The target is the YebG protein: MGVKALYYSERDGLDMALKNPDKMLFSSKAEADARDKVLELSEEITTFLQRKVGGLSEELAEQCALAIAEEKDLFTKAMKKPELLNETVEAE

The starting antibody Fv has a heavy chain (HC) and a light chain (LC), each numbered sequentially: VH: EVQLVQSGAEVKKPGESLKISCKGSGYTSKYQTFGWVRQMPGKGLEWMGIIILQISEIRYSPSFQGQVTISADKSITTAYLQWSSLKASDTAMYYCARERGPILLAYWGQGTLVTVSS VL: DIVMTQTPLSSPVTLGQPASISCRSSQSLYKRFYGDFLSWLQQRPGQPPRLLIYDASKRFSGVPDRFSGSGAGTDFTLKISRVEAEDVGVYYCMQTITLPITFGGGTKVEIK

A model of the two together, with the target as the first chain:
Amino acid sequence: MGVKALYYSERDGLDMALKNPDKMLFSSKAEADARDKVLELSEEITTFLQRKVGGLSEELAEQCALAIAEEKDLFTKAMKKPELLNETVEAE
Amino acid sequence: EVQLVQSGAEVKKPGESLKISCKGSGYTSKYQTFGWVRQMPGKGLEWMGIIILQISEIRYSPSFQGQVTISADKSITTAYLQWSSLKASDTAMYYCARERGPILLAYWGQGTLVTVSS
Amino acid sequence: DIVMTQTPLSSPVTLGQPASISCRSSQSLYKRFYGDFLSWLQQRPGQPPRLLIYDASKRFSGVPDRFSGSGAGTDFTLKISRVEAEDVGVYYCMQTITLPITFGGGTKVEIK
């Protein structure tokens, strides 16, 4: 009956968000902004990895970067307590 | 286990209306997306459109925009495809399909054969 | 719309021998961070389509390892290392990077 707004990151794009709405379509602007920041960080980590690791393909760098950026809070904590990266992950 | 069960085969005459259904089960996610695909006799696959049940967001292939109506009843996890006035050229097999996470058209219904003839 | 072109149209194969199917897209299917949005479907006679490969090279659940996908960008290949009788059917490539979703014209694999 009323107006309902849904948000997505422009870095993902509307077509991607509609194809994976659970992960890319948000009920709040704040959530969409946070997703956009994760993707922005992923771009920077990609560039960093390619500069530091010789022979690393862009595709592999991007996959690694997104995996890290999506877990940025965990990585931040792990700077002081490295075991956190693998402590709660049982064999998957 | 994800299952897609479509309504039964239909034999119709030109000008008649028709609504076919696809009921999903065995998979729960925040958003549930159904796609419709046409296969004309002896031909390949044509994507018709998609609906996200929870928000009634619909996207049609340009080839089918205005030719069919996609709708849903989220309370029974069912998507619909309907014609207001069938043509003989609508004779085809119609499949519904669903995503698995980011993987589109991962699960397929058994198909609904629609035959339109005088 | 992205045009998907498959070759060959028909692939008669001796039982136990390999088969190879090519798919080319009119635009790149690569999305930064997510890879190539190319899938392969199998449609056995009288059956609905079945997903075999997604993301160009990843096998879907329950798909035998004799099926493999490769390629990137605009050029992709599906290979069946040793064709079995149950592999008879029509194979379609499918792009899912943009809407509308589009399919290749299909390749009929049959035992000669």

Every structure and outcome described here is a model's prediction, and none comes from an experiment.

The first trial pairs HC p.Tyr31Thr with LC p.Tyr30Trp, which together are predicted to be highly detrimental to binding relative to the starting design. Beforehand, HC Tyr31 rests against target Pro21, Asp22 and Leu25 and makes a backbone hydrogen bond to Asp22, while LC Tyr30 lies against target Glu59 and hydrogen-bonds to Glu62. Threonine removes an aromatic ring, and tryptophan trades a hydroxyl for bulk. The edited antibody cannot be placed reliably on the target, so there are no new contacts to compare and neither edit can be singled out. The starting design remains the running best.

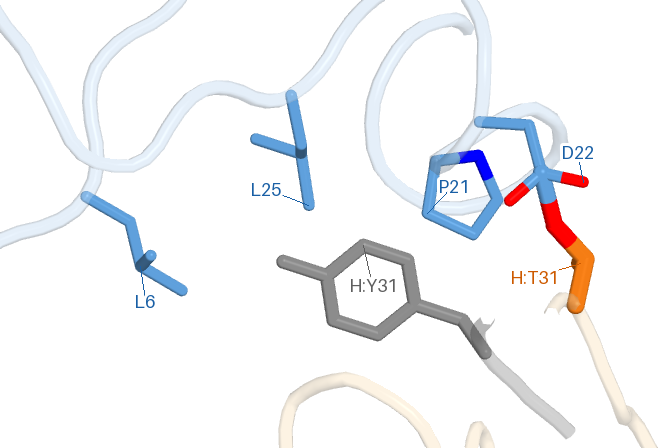
HC p.Tyr31Thr is shown with the old side chain in gray, the new one in orange, and target Pro21, Asp22 and Leu25 in blue. Throughout, dashed lines are the polar contacts of just the one model drawn; the description keeps to bonds found in a majority of the models.

With HC p.Thr33Val and HC p.Glu57Ile, predicted binding improves. HC Thr33 only grazes target Pro21, and HC Glu57 only grazes target Leu18, whereas valine and isoleucine settle against those same residues. Nonpolar side chains plausibly suit these nonpolar partners better, although the trial cannot divide the credit. HC Pro102 loses contact with target Asn20. Both edits enter the running best.

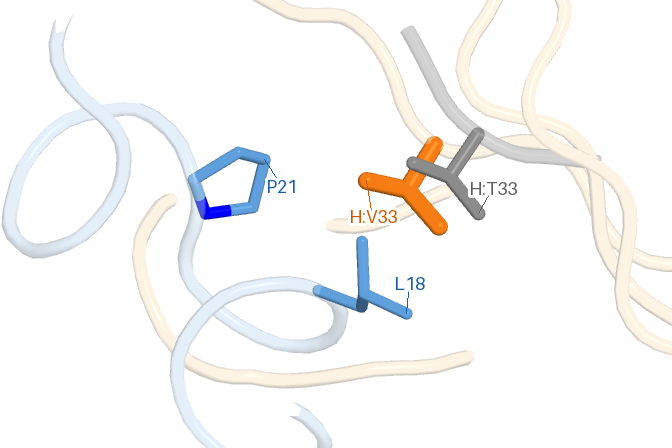
HC p.Thr33Val is shown beside target Leu18 and Pro21.

With LC p.Phe37Gln, computed binding goes up. The phenylalanine leans on target Met16, while the glutamine hydrogen-bonds to target Lys19, suggesting that a polar partner for this lysine is worth more than the ring. Other shifts may contribute: HC Arg59 meets target Leu18, HC Pro102 regains target Asn20, and LC Tyr30 rests against target Glu62. Meanwhile, HC Tyr31 leaves target Leu25, and LC Thr96 and Ile97 lose their backbone hydrogen bonds to target Lys19. The edit is carried forward.

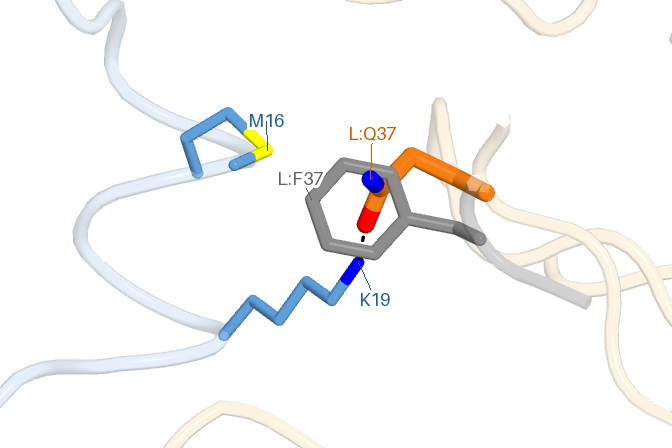
LC p.Phe37Gln is shown beside target Met16 and Lys19.

Our model suggests that combining HC p.Pro102Asp with LC p.Gln37Phe hinders recognition of the target. HC Asp102 touches target Asn20 just as proline does. LC Phe37 returns to target Met16 and gives up the hydrogen bond to Lys19, and the earlier backbone bonds to that lysine reappear. Undoing the previous gain could explain the decline, leaving the aspartate's effect unclear. Neither edit is kept.

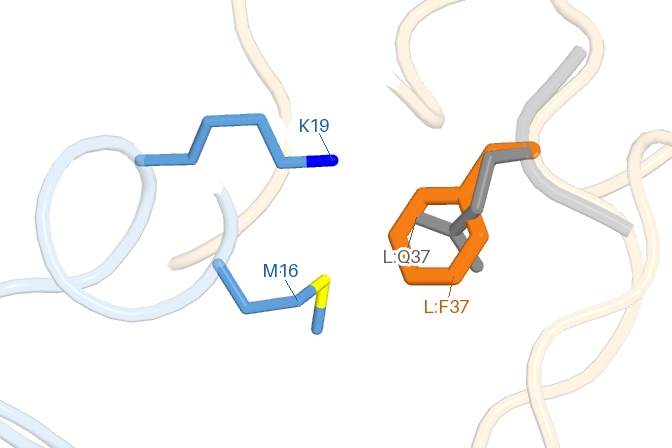
LC p.Gln37Phe is shown beside target Met16 and Lys19.

HC p.Tyr31Arg with LC p.Lys31Gln is expected, relative to the running best, to be strongly detrimental to binding. HC Arg31 keeps contact with target Pro21 and adds hydrogen bonds to the backbone of Pro21 and Leu25, but lacks the tyrosine's packing against Asp22. LC Lys31 bonds to the backbone of target Asp12 and lies along Met16, whereas glutamine scarcely reaches either. The new hydrogen bonds apparently cannot offset what is lost, and both edits are dropped.

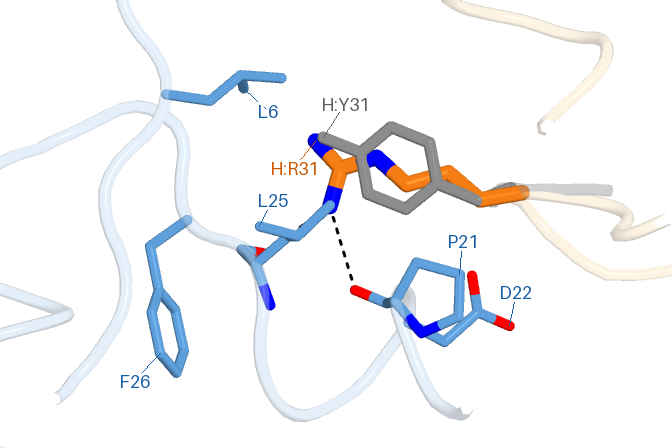
HC p.Tyr31Arg is shown beside target Pro21, Asp22 and Leu25.

Modelled binding with LC p.Lys31His worsens. Histidine preserves the lysine's contacts with target Asp12 and Met16, so the cost seems to arise next door. LC Arg32 trades its salt bridge with target Glu62 for one with Glu43 and approaches the like-charged target Arg11. LC Phe33 gains contact with that arginine but loses its backbone hydrogen bond to target Glu62. The lysine stays.

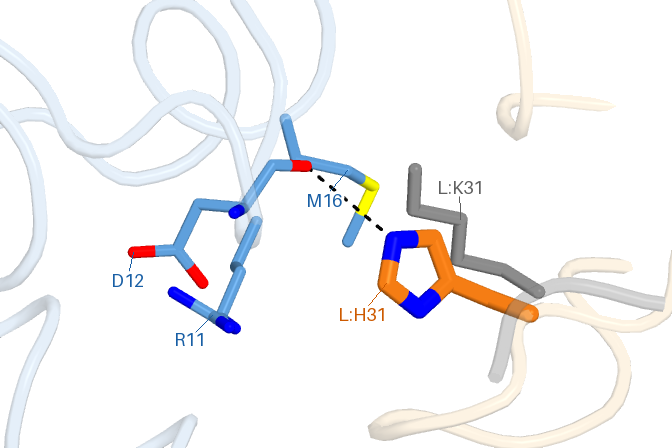
LC p.Lys31His is shown beside target Arg11, Asp12 and Met16.

When HC p.Ile57Glu accompanies LC p.Tyr34Lys, predicted binding goes down sharply. HC position 57 makes only glancing contact with either side chain. LC Tyr34, however, hydrogen-bonds to target Asp12 and Arg35 and nestles against Met16, Met24 and Leu66. Lysine keeps only the methionine contacts and brings a positive charge near target Arg35. That makes it the likelier cause, though it is not tested alone. The running best is unchanged.

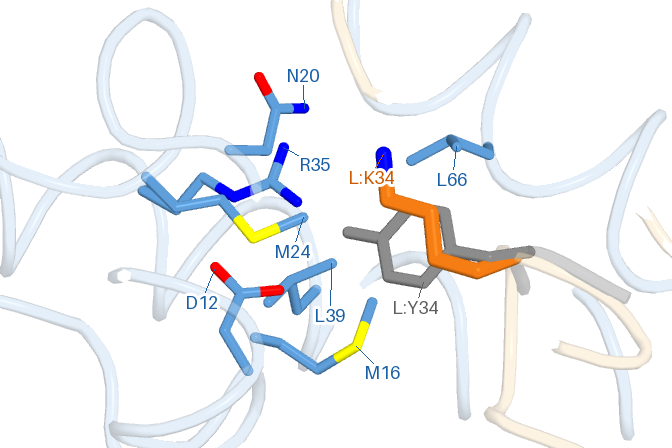
LC p.Tyr34Lys is shown among target Asp12, Met16, Met24, Arg35 and Leu66.

Our model suggests that HC p.Ser29His together with HC p.Ile57Val has little effect on recognition of the target. HC His29 hydrogen-bonds to target Asp22, which the serine hardly reaches, and HC Val57 skims target Leu6 and Leu18 as isoleucine does. A new hydrogen bond may bring little when it merely replaces bonds to water. Neither edit is adopted.

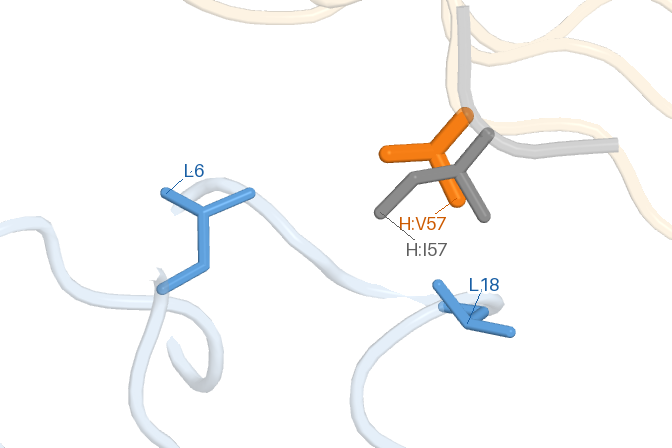
HC p.Ile57Val is shown beside target Leu6 and Leu18.

LC p.Arg32Gly is predicted to be severely detrimental to binding compared with the running best. The arginine lies against target Glu43 and Glu62 and forms a salt bridge with the latter, while glycine retains only a faint contact with Glu62. Removing a long, positive side chain from this acidic patch probably explains the loss, and glycine may also loosen the loop. The arginine stays.

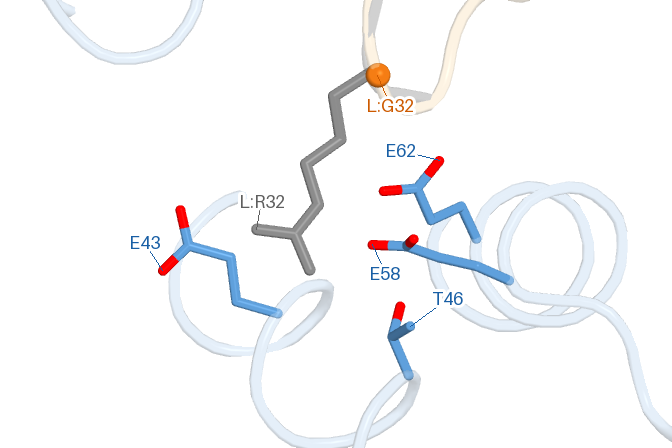
LC p.Arg32Gly is shown beside target Glu43, Glu58 and Glu62.

Computed binding with HC p.Ile57Phe holds. The ring rests on target Leu18, which isoleucine only brushes in the running best. HC Arg59 moves off that leucine into a salt bridge with target Asp15, and LC Tyr30 loses its packing against target Glu62. These gains and losses appear to cancel, and isoleucine is retained.

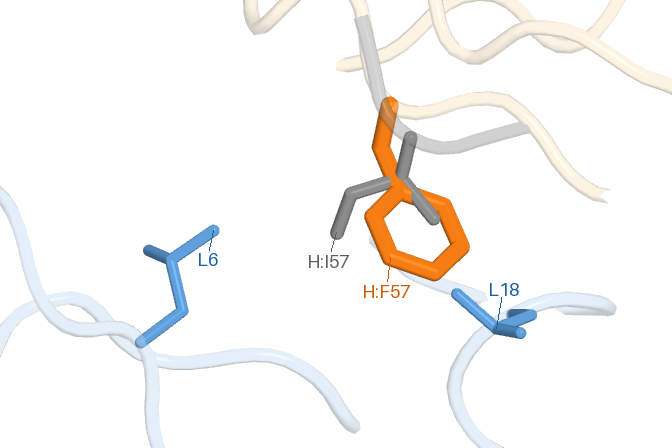
HC p.Ile57Phe is shown beside target Leu6 and Leu18.

With LC p.Phe33Val, expected binding goes down steeply. The phenylalanine spans target Ser42, Glu43, Glu62 and Leu66 and makes a backbone hydrogen bond to Glu62. Valine keeps only the Leu66 contact. Hydrophobicity alone seems insufficient here, since covering this helical surface takes the reach of a larger side chain. The edit is discarded.

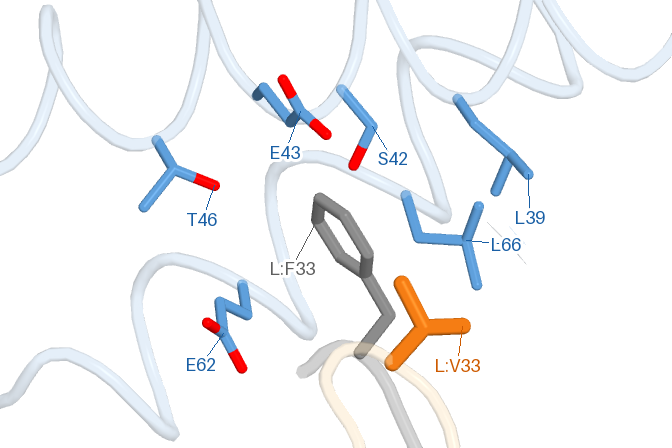
LC p.Phe33Val is shown among target Ser42, Glu43, Glu62 and Leu66.

Our model suggests that LC p.Leu99His enhances recognition of the target. Leucine already touches target Asp15 and makes a backbone hydrogen bond to it. Histidine keeps these contacts, adds a side-chain hydrogen bond to Asp15 and reaches target Leu18, while HC Arg59 gains a salt bridge with the same aspartate. A ring that can both pack and donate a hydrogen bond plausibly fits this mixed acidic and nonpolar spot. The edit joins the running best.

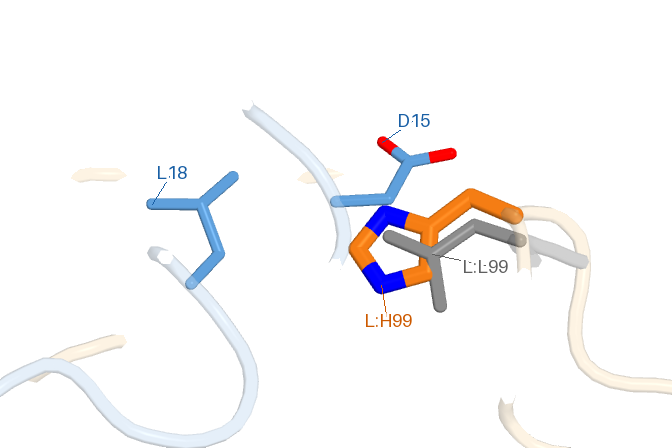
LC p.Leu99His is shown beside target Asp15 and Leu18.

LC p.Lys31His, tried on this new running best, is predicted to be detrimental to binding. Histidine keeps the bond to the backbone of target Asp12 and the contact with Met16, but no longer packs against Asp12. Once again, target Glu62 loses its salt bridge with LC Arg32 and its backbone hydrogen bond with LC Phe33, although that phenylalanine gains target Arg11 and Leu39. The repetition supports the inference that histidine displaces its neighbours, and the edit is set aside.

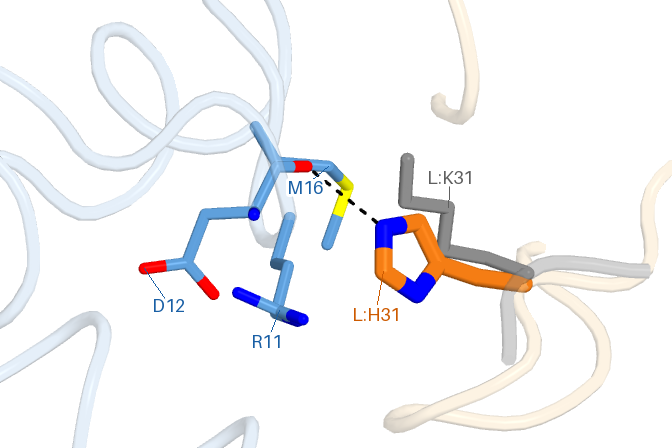
LC p.Lys31His is shown beside target Arg11, Asp12 and Met16.

With HC p.Pro102Leu and LC p.Arg32Lys, modelled binding worsens. HC Leu102 keeps target Asn20 and adds Met24. LC Lys32 no longer packs against target Glu62, but retains that salt bridge and adds another to Glu58. Elsewhere, packing is lost between LC Lys31 and target Asp12, LC Gln37 and target Met16, and LC Thr96 and target Lys19. These losses may outweigh the local gains, but this trial alone cannot assign them to either edit. Neither is kept.

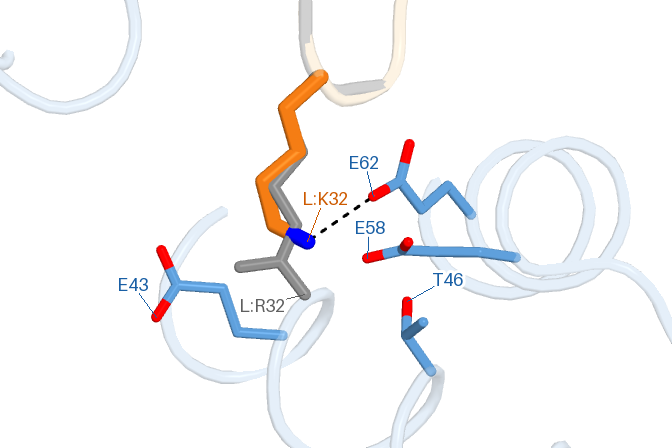
LC p.Arg32Lys is shown beside target Glu43, Glu58 and Glu62.

With LC p.Thr96Asp, predicted binding stays about where it is. Threonine touches and hydrogen-bonds to target Lys19. Aspartate keeps the contact and forms a salt bridge instead, and HC Pro102 gains a backbone hydrogen bond to the same lysine. The cost of stripping water from a charged group may offset the added attraction. The running best keeps threonine.

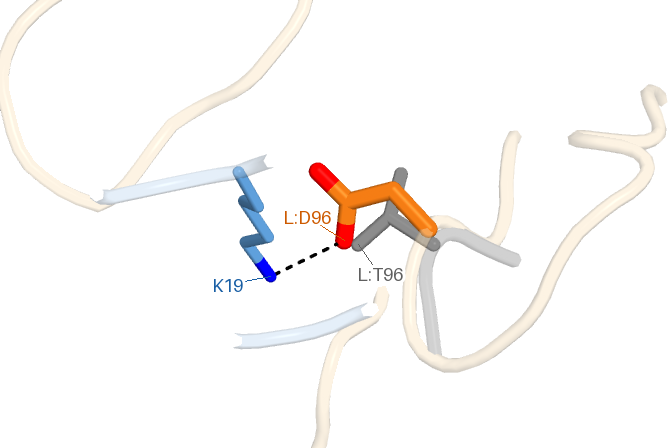
LC p.Thr96Asp is shown beside target Lys19.

Our model suggests that HC p.Lys30Arg does not appreciably affect recognition of the target. Lysine only skims target Asp22, whereas arginine rests against it and makes a backbone hydrogen bond. The contacts do not explain why this brings no gain, and the edit is not carried forward.

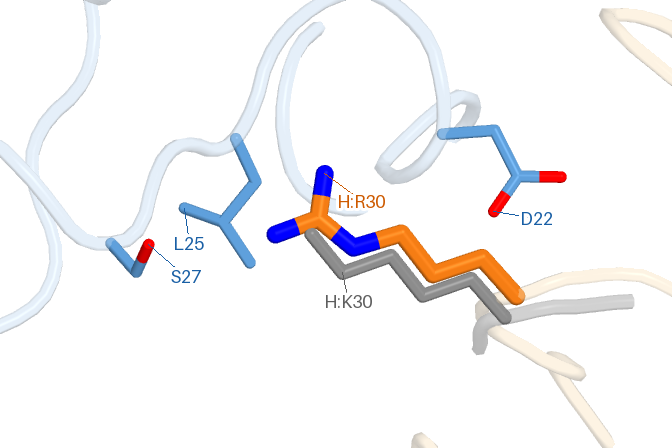
HC p.Lys30Arg is shown beside target Asp22, Leu25 and Ser27.

HC p.Pro102Leu alone is expected, relative to the running best, to be detrimental to binding. Leucine again adds target Met24 to proline's contact with Asn20, and LC Lys31, Gln37 and Thr96 lose the same packing as before. This edit is therefore enough to produce those losses without LC p.Arg32Lys. Proline may hold its loop in a shape that lets the LC sit closely against the target, and it stays.

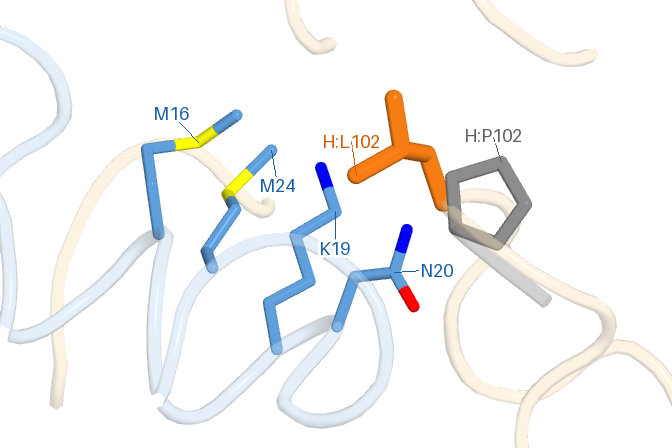
HC p.Pro102Leu is shown among target Met16, Lys19, Asn20 and Met24.

The overall best design carries HC p.Thr33Val, HC p.Glu57Ile, LC p.Phe37Gln and LC p.Leu99His. Its interface is modelled with confidence, and its predicted binding is far better than that of the starting design.

Its sequence is: VH: EVQLVQSGAEVKKPGESLKISCKGSGYTSKYQVFGWVRQMPGKGLEWMGIIILQISIIRYSPSFQGQVTISADKSITTAYLQWSSLKASDTAMYYCARERGPILLAYWGQGTLVTVSS VL: DIVMTQTPLSSPVTLGQPASISCRSSQSLYKRFYGDQLSWLQQRPGQPPRLLIYDASKRFSGVPDRFSGSGAGTDFTLKISRVEAEDVGVYYCMQTITHPITFGGGTKVEIK

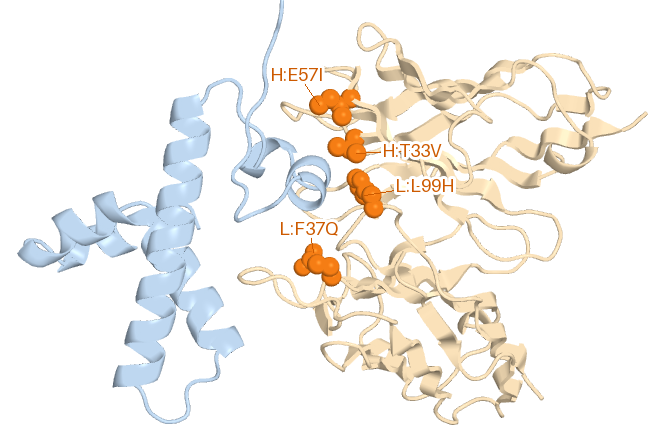
The whole final complex is shown with the target in pale blue, the binder in pale orange and the side chains that differ from the start as orange spheres.

Against YebG, the predictions favor an interface built around the first LC binding loop. They favor a positive side chain at LC 32 for target Glu62, a broad aromatic at LC 33 across target Ser42, Glu43, Glu62 and Leu66, and lysine at LC 31 beside target Asp12 and Met16. The tyrosines at LC 30, LC 34 and HC 31 also look worth preserving, though that evidence comes from paired edits.

Around this core, the predictions favor hydrogen-bonding partners for the target's charged residues: glutamine at LC 37 for Lys19 and histidine at LC 99 for Asp15. Nonpolar residues at HC 33 and HC 57, facing target Pro21, Leu18 and Leu6, are favored as a pair, with some latitude in size at HC 57. Proline is preferred at HC 102.

The predictions argue against stripping LC 32 of its side chain, shrinking LC 33 and, less certainly, placing a positive charge near target Arg35. Extra contacts to target Asp22 from HC 29 or HC 30, or a salt bridge from LC 96, bring no evident gain. Histidine at LC 31 and leucine at HC 102 are both disfavored, apparently because they fit locally while costing other residues their contacts.